The target is the phage terminase ATPase subunit from Salmonella enterica I.

Target sequence, possibly a single domain: MAKYSDELKEAARTLYIKSWTPKDIAQELNIPPRTIYHWADVGKWASLLPVESVENVIARRIDPCC

Starting minibinder sequence: PSPDEIVDILAERGGEKLKEEGPEGWDTVIDELAKYPQSIAEEAADDIIDASEDQLKNNPEAAIKAARKFGEKGLPMAKIAIVNRFL

Here is the predicted structure of the unmutated complex.
């Protein structure tokens, strides 16, 4: 079966949905990055991400000033 | 070939393409990556982005265009990586 617990996988999924990259998730949870990429592909986690334009992501990262 | 080997090959090819063509090469690189399973494409893309740090730092417009195309091709983690690291 899986090498990792369901709880660990759910933690990774939660971070993925918050737009953490797999490499950052892997470092945080001490899991190989390949595993995160694999889970995301099999589970179609990309479909769970908010549909957001690059411009909106940038605006949130850069203080939009007003 | 193993997924690790495929990722390494794609990352090497993508890095070489961008060195040859500069920022215009992202269109070709992303189209090529989109031909592969999402897990492989996203991991390879992250490696290519890492290798192209100087280009992306110096060309925010190219970084925006690449990030946009990554999102359009179903590679949201590559999009996020560019935005987080360079934008």
């Amino acid at each position: 079966m899986a090498k990792y617990s369901d709880e660990l996988k759910e933690a990774a999924r939660t971070l993925y949905i918050k737009s953490w990259t797999p490499k950052d998730i892997a470092q945080e949870l001490n899991i190989p990055p390949r595993t995160i990429y694999h889970w995301a592909d099999v589970g179609k986690w990309a479909s769970l991400l908010p549909v957001e334009s690059v411009e909106n992501v940038i605006a949130r990262r850069i203080d939009p000033c007003c | 070939p193993s997924p690790d080997e495929i990722v390494d090959i794609l990352a090497e090819r993508g890095g070489e393409k961008l060195k040859e063509e500069g920022p215009e090469g992202w269109d070709t690189v992303i189209d090529e990556l989109a031909k592969y399973p999402q897990s492989i494409a996203e991991e390879a893309a992250d490696d290519i982005i890492d290798a192209s740090e100087d280009q992306l730092k110096n060309n925010p417009e190219a970084a925006i265009k690449a990030a946009r195309k990554f999102g359009e091709k179903g590679l949201p983690m590559a999009k996020i990586a560019i935005v987080n690291r360079f934008l």

All structures and shifts in binding described here come from computation, not experiment.

Trial 1 makes three changes to the starting binder, which serves as the first parent: p.Glu43Asp, p.Asp47Leu and p.Ala67Ile. In helix 3, Glu43 forms a salt bridge with target Arg34 and lies against target Tyr37, while Asp47 pairs with target Lys23. Ala67, in helix 4, touches target Val54. Predicted binding is greatly reduced, and the parent stays. The variant cannot be placed reliably on the target, so there are no new contacts to read, and no single change can be blamed.

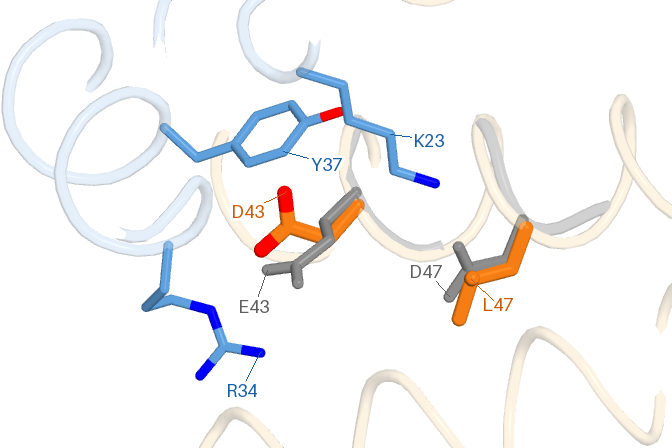
Changes p.Glu43Asp and p.Asp47Leu are laid onto the parent's pose, with old side chains in gray, new ones in orange and target Lys23, Arg34 and Tyr37 in blue. In every panel, a dashed line is a polar contact in that particular model; the description keeps to bonds found in a majority of the models.

Trial 2 is p.Arg68Gln, at a helix 4 arginine that forms a salt bridge with target Glu55. Predicted binding is essentially unchanged, and the change is not kept. Gln68 rests on target Ile58 and the binder shifts. Its Ser39 lets go of target Asp41, while its Pro3, Gln38 and Asp46 pick up target Arg34, Asp41 and Tyr37, respectively. These gains may offset the losses.

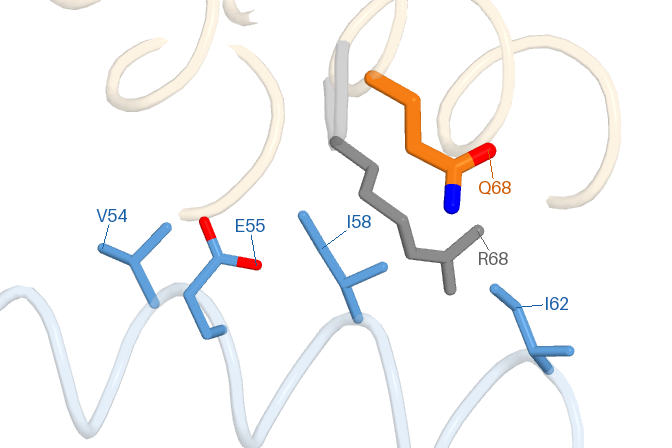
Change p.Arg68Gln is shown with target Val54, Glu55, Ile58 and Ile62.

Trial 3 combines p.Pro3Asp, p.Glu43Val and p.Asn84Arg. Pro3, in helix 1, only grazes target Arg34, Glu43 engages target Arg34 and Tyr37, and Asn84, in helix 5, hydrogen-bonds to target Arg61. The result is a large reduction in predicted binding, so all three are dropped. No dependable bound arrangement emerges. An arginine beside target Arg61 could cause charge repulsion, but its effect cannot be separated from the other two.

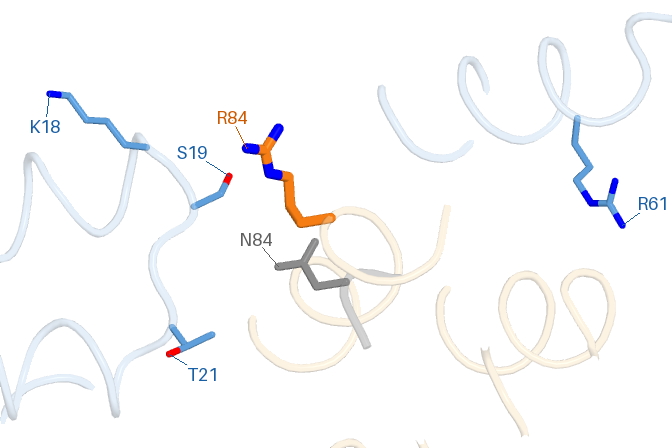
Change p.Asn84Arg appears with target Lys18, Ser19, Thr21 and Arg61.

Trial 4 brings together p.Glu42Met, p.Glu43Asp and p.Lys79Ile. Both helix 3 glutamates lean on target Tyr37, with Glu43 also paired to target Arg34. Lys79, in helix 5, hydrogen-bonds to the backbone of target Glu52 and touches target Val54. Predicted binding is sharply reduced, and the parent stands. The model leaves the binder's placement uncertain. Isoleucine cannot supply lysine's side-chain hydrogen bond, and p.Glu43Asp is shared with trial 1, so both are suspects, though neither is isolated.

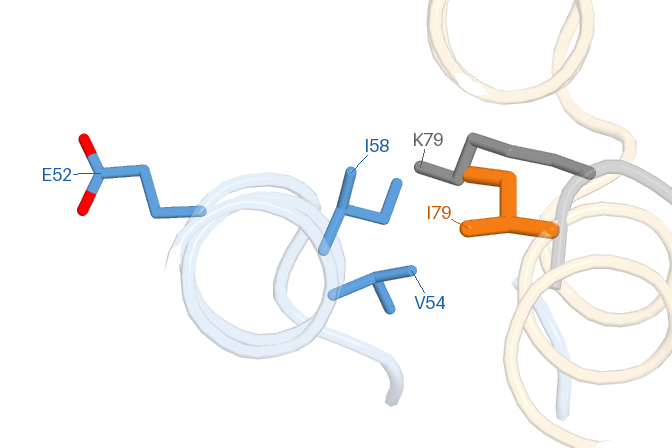
Change p.Lys79Ile is drawn with target Glu52, Val54 and Ile58.

Trial 5 is p.Glu43Met alone, replacing the glutamate that pairs with target Arg34 and lies against target Tyr37. Predicted binding is improved, and this variant becomes the parent. Met43 rests against both target residues without a salt bridge. Elsewhere, binder Asp47 loses its pairing with target Lys23, and binder Met77 its contact with target Leu49. A likely explanation for the gain is that the aliphatic stem of the arginine and the tyrosine ring offer a surface suited to a long, flexible, nonpolar side chain.

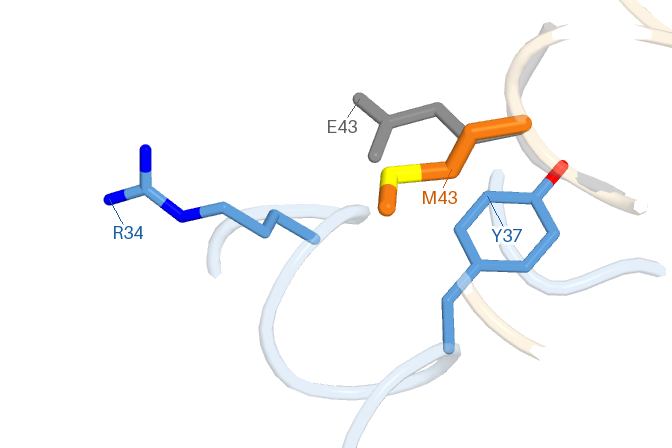
Change p.Glu43Met is shown beside target Arg34 and Tyr37.

Trial 6 makes p.Ser39Asp in helix 3, where the serine touches target Tyr37 and Asp41 and hydrogen-bonds to the latter. This reduces predicted binding and is not carried forward. Asp39 keeps only the tyrosine contact, probably because its carboxylate is repelled by target Asp41. The binder shifts, gaining contacts that include the salt bridge from its Asp47 to target Lys23, while helix 5 gives up contacts with target Ser19, Thr21 and Leu49.

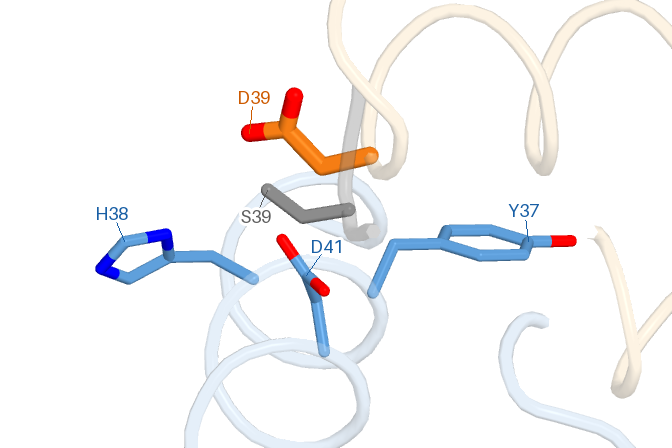
Change p.Ser39Asp appears with target Tyr37, His38 and Asp41.

Trial 7 is p.Ile80Thr, at a helix 5 residue that sits against Ser19 in a target loop. Predicted binding is greatly reduced, so Ile80 stays. The variant has no trustworthy docked position from which to read contacts. Threonine is branched like isoleucine but smaller and polar, which suggests that nonpolar bulk matters here.

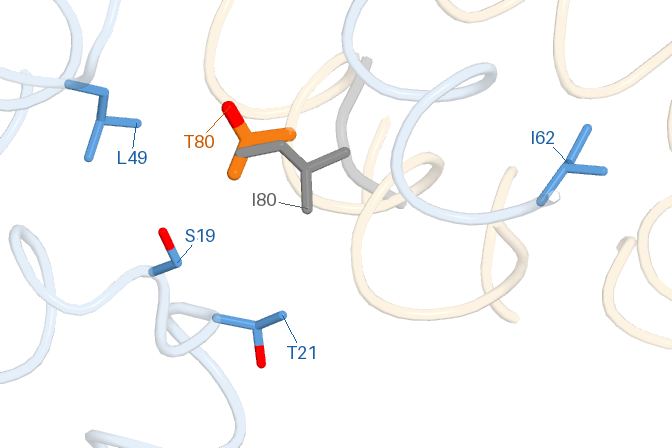
Change p.Ile80Thr is drawn with target Ser19, Thr21, Leu49 and Ile62.

Trial 8 combines p.Ser39Asp, p.Ile64Thr and p.Leu87Glu. In the parent, Ser39 engages target Tyr37 and Asp41, and Ile64 in helix 4 just brushes target Val54. The terminal Leu87 lies on target Ile58 and has a backbone hydrogen bond with target Arg61. Predicted binding is reduced, and the parent is retained. Asp39 again keeps only target Tyr37, while Thr64 and Glu87 make glancing contact with target Ile58 and Arg61, respectively. The binder shifts much as in trial 6, so p.Ser39Asp may be enough to explain the loss, leaving the other two effects unclear.

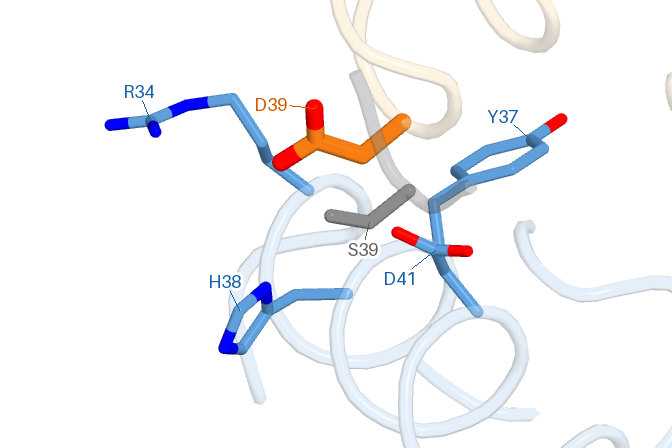
Change p.Ser39Asp is shown with target Arg34, Tyr37, His38 and Asp41.

Trial 9 is p.Pro3Ser, at a helix 1 position with no consistent target contact in the parent. Predicted binding improves, and Ser3 joins Met43 in the new parent. The serine has no lasting contact either, so the interface does not explain the gain. An effect on the beginning of the helix is possible.

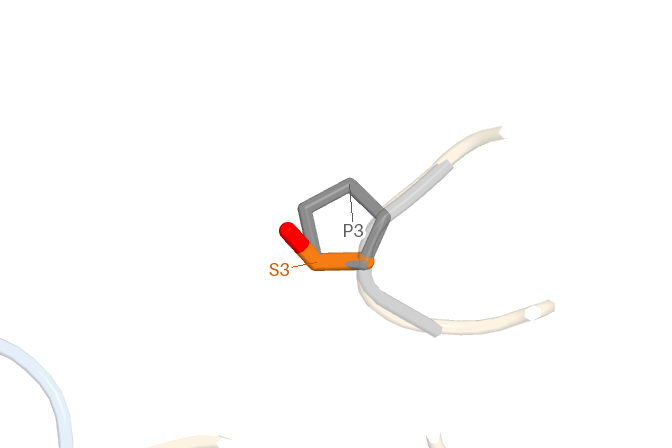
Change p.Pro3Ser is shown with no target residue near enough to draw.

Trial 10 makes p.Val83Leu in helix 5. The valine sits against target Val57 and Ile58 and has a backbone hydrogen bond with target Arg61. Predicted binding stays about level, and the parent remains. Leu83 keeps target Val57 and the hydrogen bond but leaves target Ile58, which binder Ile64 now touches. This looks like an even trade of nonpolar contacts.

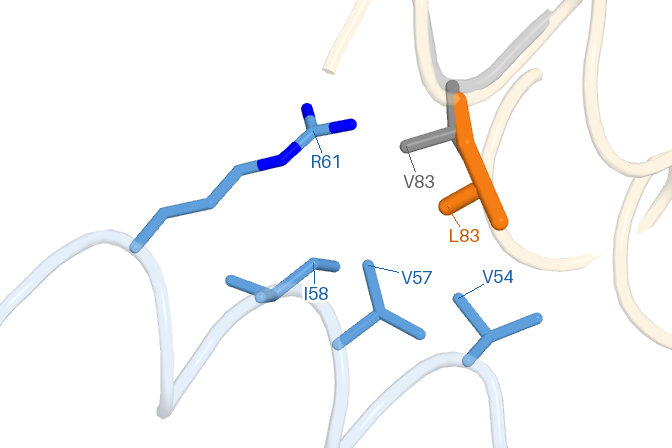
Change p.Val83Leu appears with target Val54, Val57, Ile58 and Arg61.

Trial 11 repeats p.Val83Leu alongside p.Pro1Ser and p.Gly15Val. Val83 again starts out engaging target Val57, Ile58 and Arg61, while neither the N-terminal Pro1 nor Gly15 in helix 1 touches the target consistently. Predicted binding is improved, and all three changes pass into the parent. The contacts rearrange as in trial 10, and Ser1 and Val15 make no stable ones. Since Leu83 alone is neutral, the gain appears to need one or both of the other changes. Replacing a helical glycine might steady the fold, but no variant tests that separately.

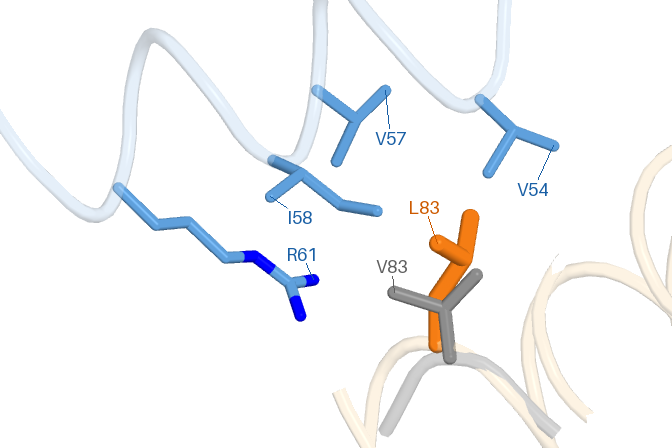
Change p.Val83Leu from trial 11 is drawn with target Val54, Val57, Ile58 and Arg61.

Trial 12 is p.Met43Glu, which puts the starting residue back where methionine lies against target Arg34 and Tyr37. Predicted binding is greatly reduced, and Met43 is kept. Glu43 touches the tyrosine and restores the salt bridge to the arginine. Binder Asp47 also pairs with target Lys23 again, and binder Leu87 gains a backbone hydrogen bond with target Arg61. The result agrees in direction with trial 5. Plausibly, the salt bridge at position 43 does not repay the cost of stripping water from the charges and giving up methionine's packing.

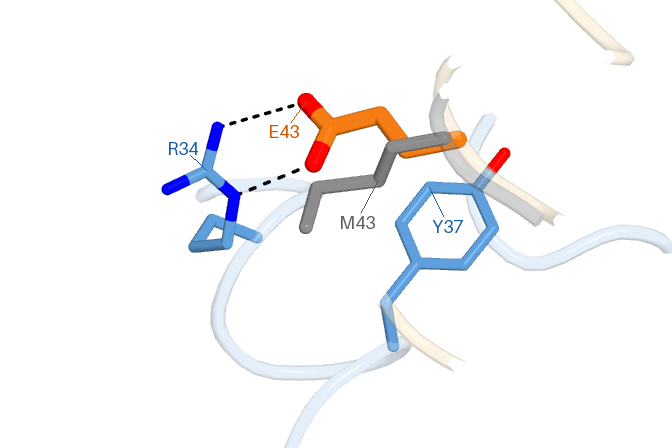
Change p.Met43Glu is shown beside target Arg34 and Tyr37.

Trial 13 makes p.Ala67Leu in helix 4, where the alanine now only skims target Val54. A reduction in predicted binding follows, and the change is dropped. Leu67 reaches target Ile58 and binder Ile80 gains target Thr21, but binder Lys79 loses its hydrogen bond to the backbone of target Glu52. The extra bulk may disturb the fit of neighboring helix 5.

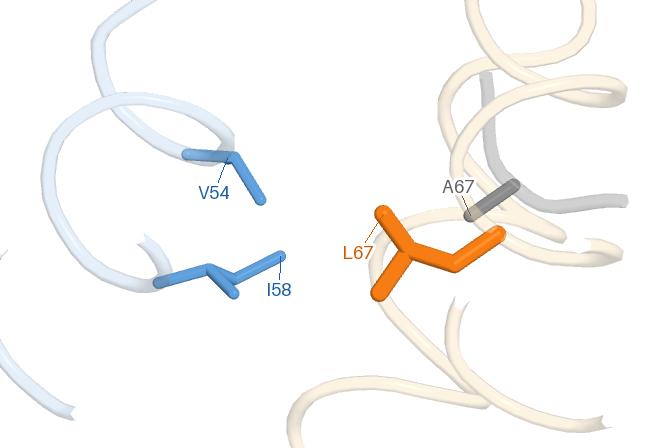
Change p.Ala67Leu appears with target Val54 and Ile58.

Trial 14 is p.Pro76Arg, at a helix 5 proline nestled against target Ala46 and Leu49. Predicted binding is much reduced, so the proline stays. Arg76 still touches target Leu49 and hydrogen-bonds to the target backbone at Ala46, Leu49 and Pro50. However, binder Met77 loses target Thr21, and binder Gln38 loses a backbone hydrogen bond with target Asp41. A compact, rigid ring probably fits here better than a long charged chain, despite the new hydrogen bonds.

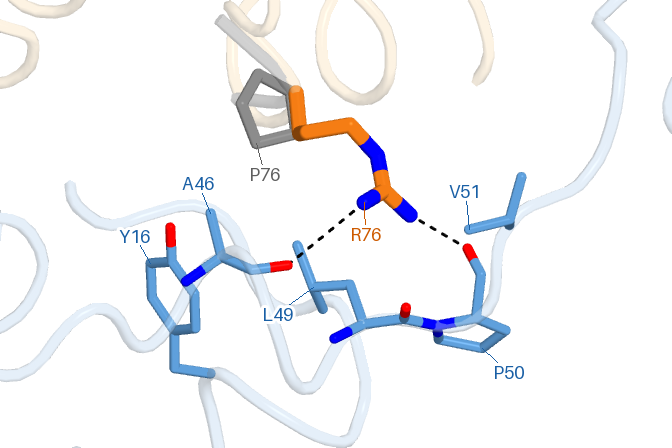
Change p.Pro76Arg is drawn with target Tyr16, Ala46, Leu49, Pro50 and Val51.

Trial 15 makes p.Leu83Phe, where the leucine touches target Val57 and has a backbone hydrogen bond with target Arg61. Predicted binding is reduced, leaving the parent in place. Phe83 contacts both target Val57 and Ile58, but its backbone bond to target Arg61 is gone, as is the hydrogen bond from binder Asn84. Binder Leu87 gains a backbone bond to that arginine instead. Given that valine and leucine are both tolerated, the ring may be too bulky to preserve the local geometry.

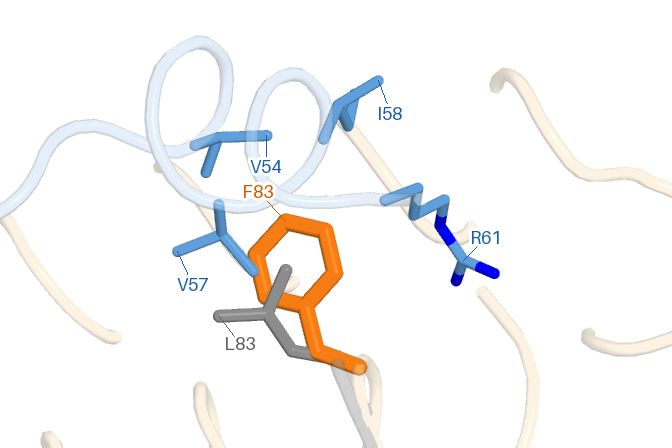
Change p.Leu83Phe is shown with target Val54, Val57, Ile58 and Arg61.

Trial 16 is p.Glu42Leu, at the helix 3 glutamate that leans on target Tyr37. Predicted binding is strongly reduced, and Glu42 is retained. Leu42 still touches the tyrosine. Binder Gln38 loses its backbone hydrogen bond with target Asp41, while binder Ser3 gains a hydrogen bond to target Arg34 and binder Ile80 reaches target Leu49. These modest rearrangements do not readily explain so large a loss.

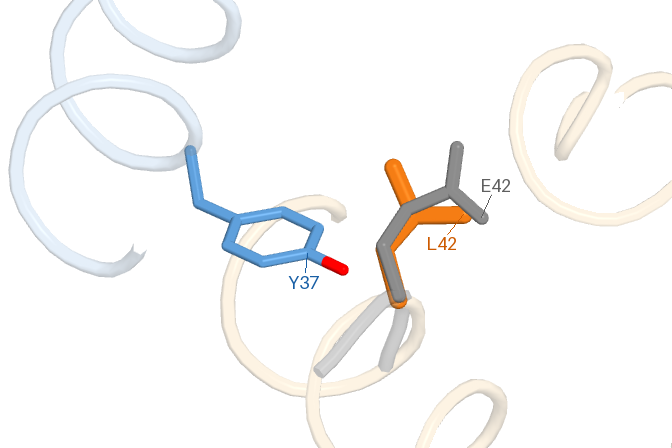
Change p.Glu42Leu appears beside target Tyr37.

The best design overall is the one from trial 11, carrying p.Pro1Ser, p.Pro3Ser, p.Gly15Val, p.Glu43Met and p.Val83Leu. Its predicted binding is greatly improved over the start, and its interface is modelled with confidence.

Final sequence: SSSDEIVDILAERGVEKLKEEGPEGWDTVIDELAKYPQSIAEMAADDIIDASEDQLKNNPEAAIKAARKFGEKGLPMAKIAILNRFL

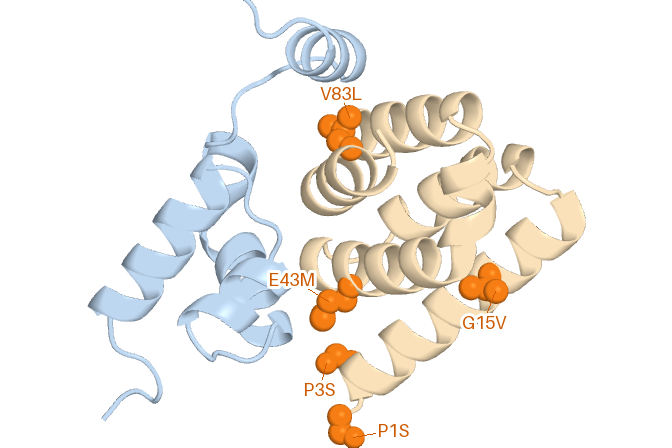
The whole final complex is shown with the target in pale blue, the binder in pale orange and side chains that differ from the start as orange spheres.

Against this target, the predictions favor an interface carried mainly by binder helices 3 and 5. On helix 3, the clearest preference is for flexible, nonpolar methionine over glutamate at position 43, lying across target Arg34 and Tyr37. They also favor a small, neutral hydrogen-bonding residue, serine, at 39 facing target Asp41, and glutamate over leucine at 42. Binder Asp46 and Asp50 pair with target Lys23 in the final model, though neither position is tested.

On helix 5, the predictions favor compact proline at 76 against target Ala46 and Leu49, isoleucine at 80 against target Ser19, and a medium aliphatic residue, valine or leucine, at 83 against target Val57. Binder Met77 spans target Tyr16, Thr21, Pro22 and Leu49, while binder Lys79 and Asn84 hydrogen-bond to the target's Glu52 backbone and Arg61, respectively, but none of these three is changed alone. On helix 4, small alanine is preferred to leucine at 67, and the salt bridge from binder Arg68 to target Glu55 appears replaceable. Changes toward the binder's N-terminus, such as serine at 3, can improve predicted binding without any steady contact.

The predictions argue against aspartate at binder position 39, leucine at 42, threonine at 80, and the larger side chains tried at 67, 76 and 83. They also give no reason to add salt bridges or hydrogen bonds for their own sake, since both Glu43 and Arg76 make such bonds while greatly reducing predicted binding.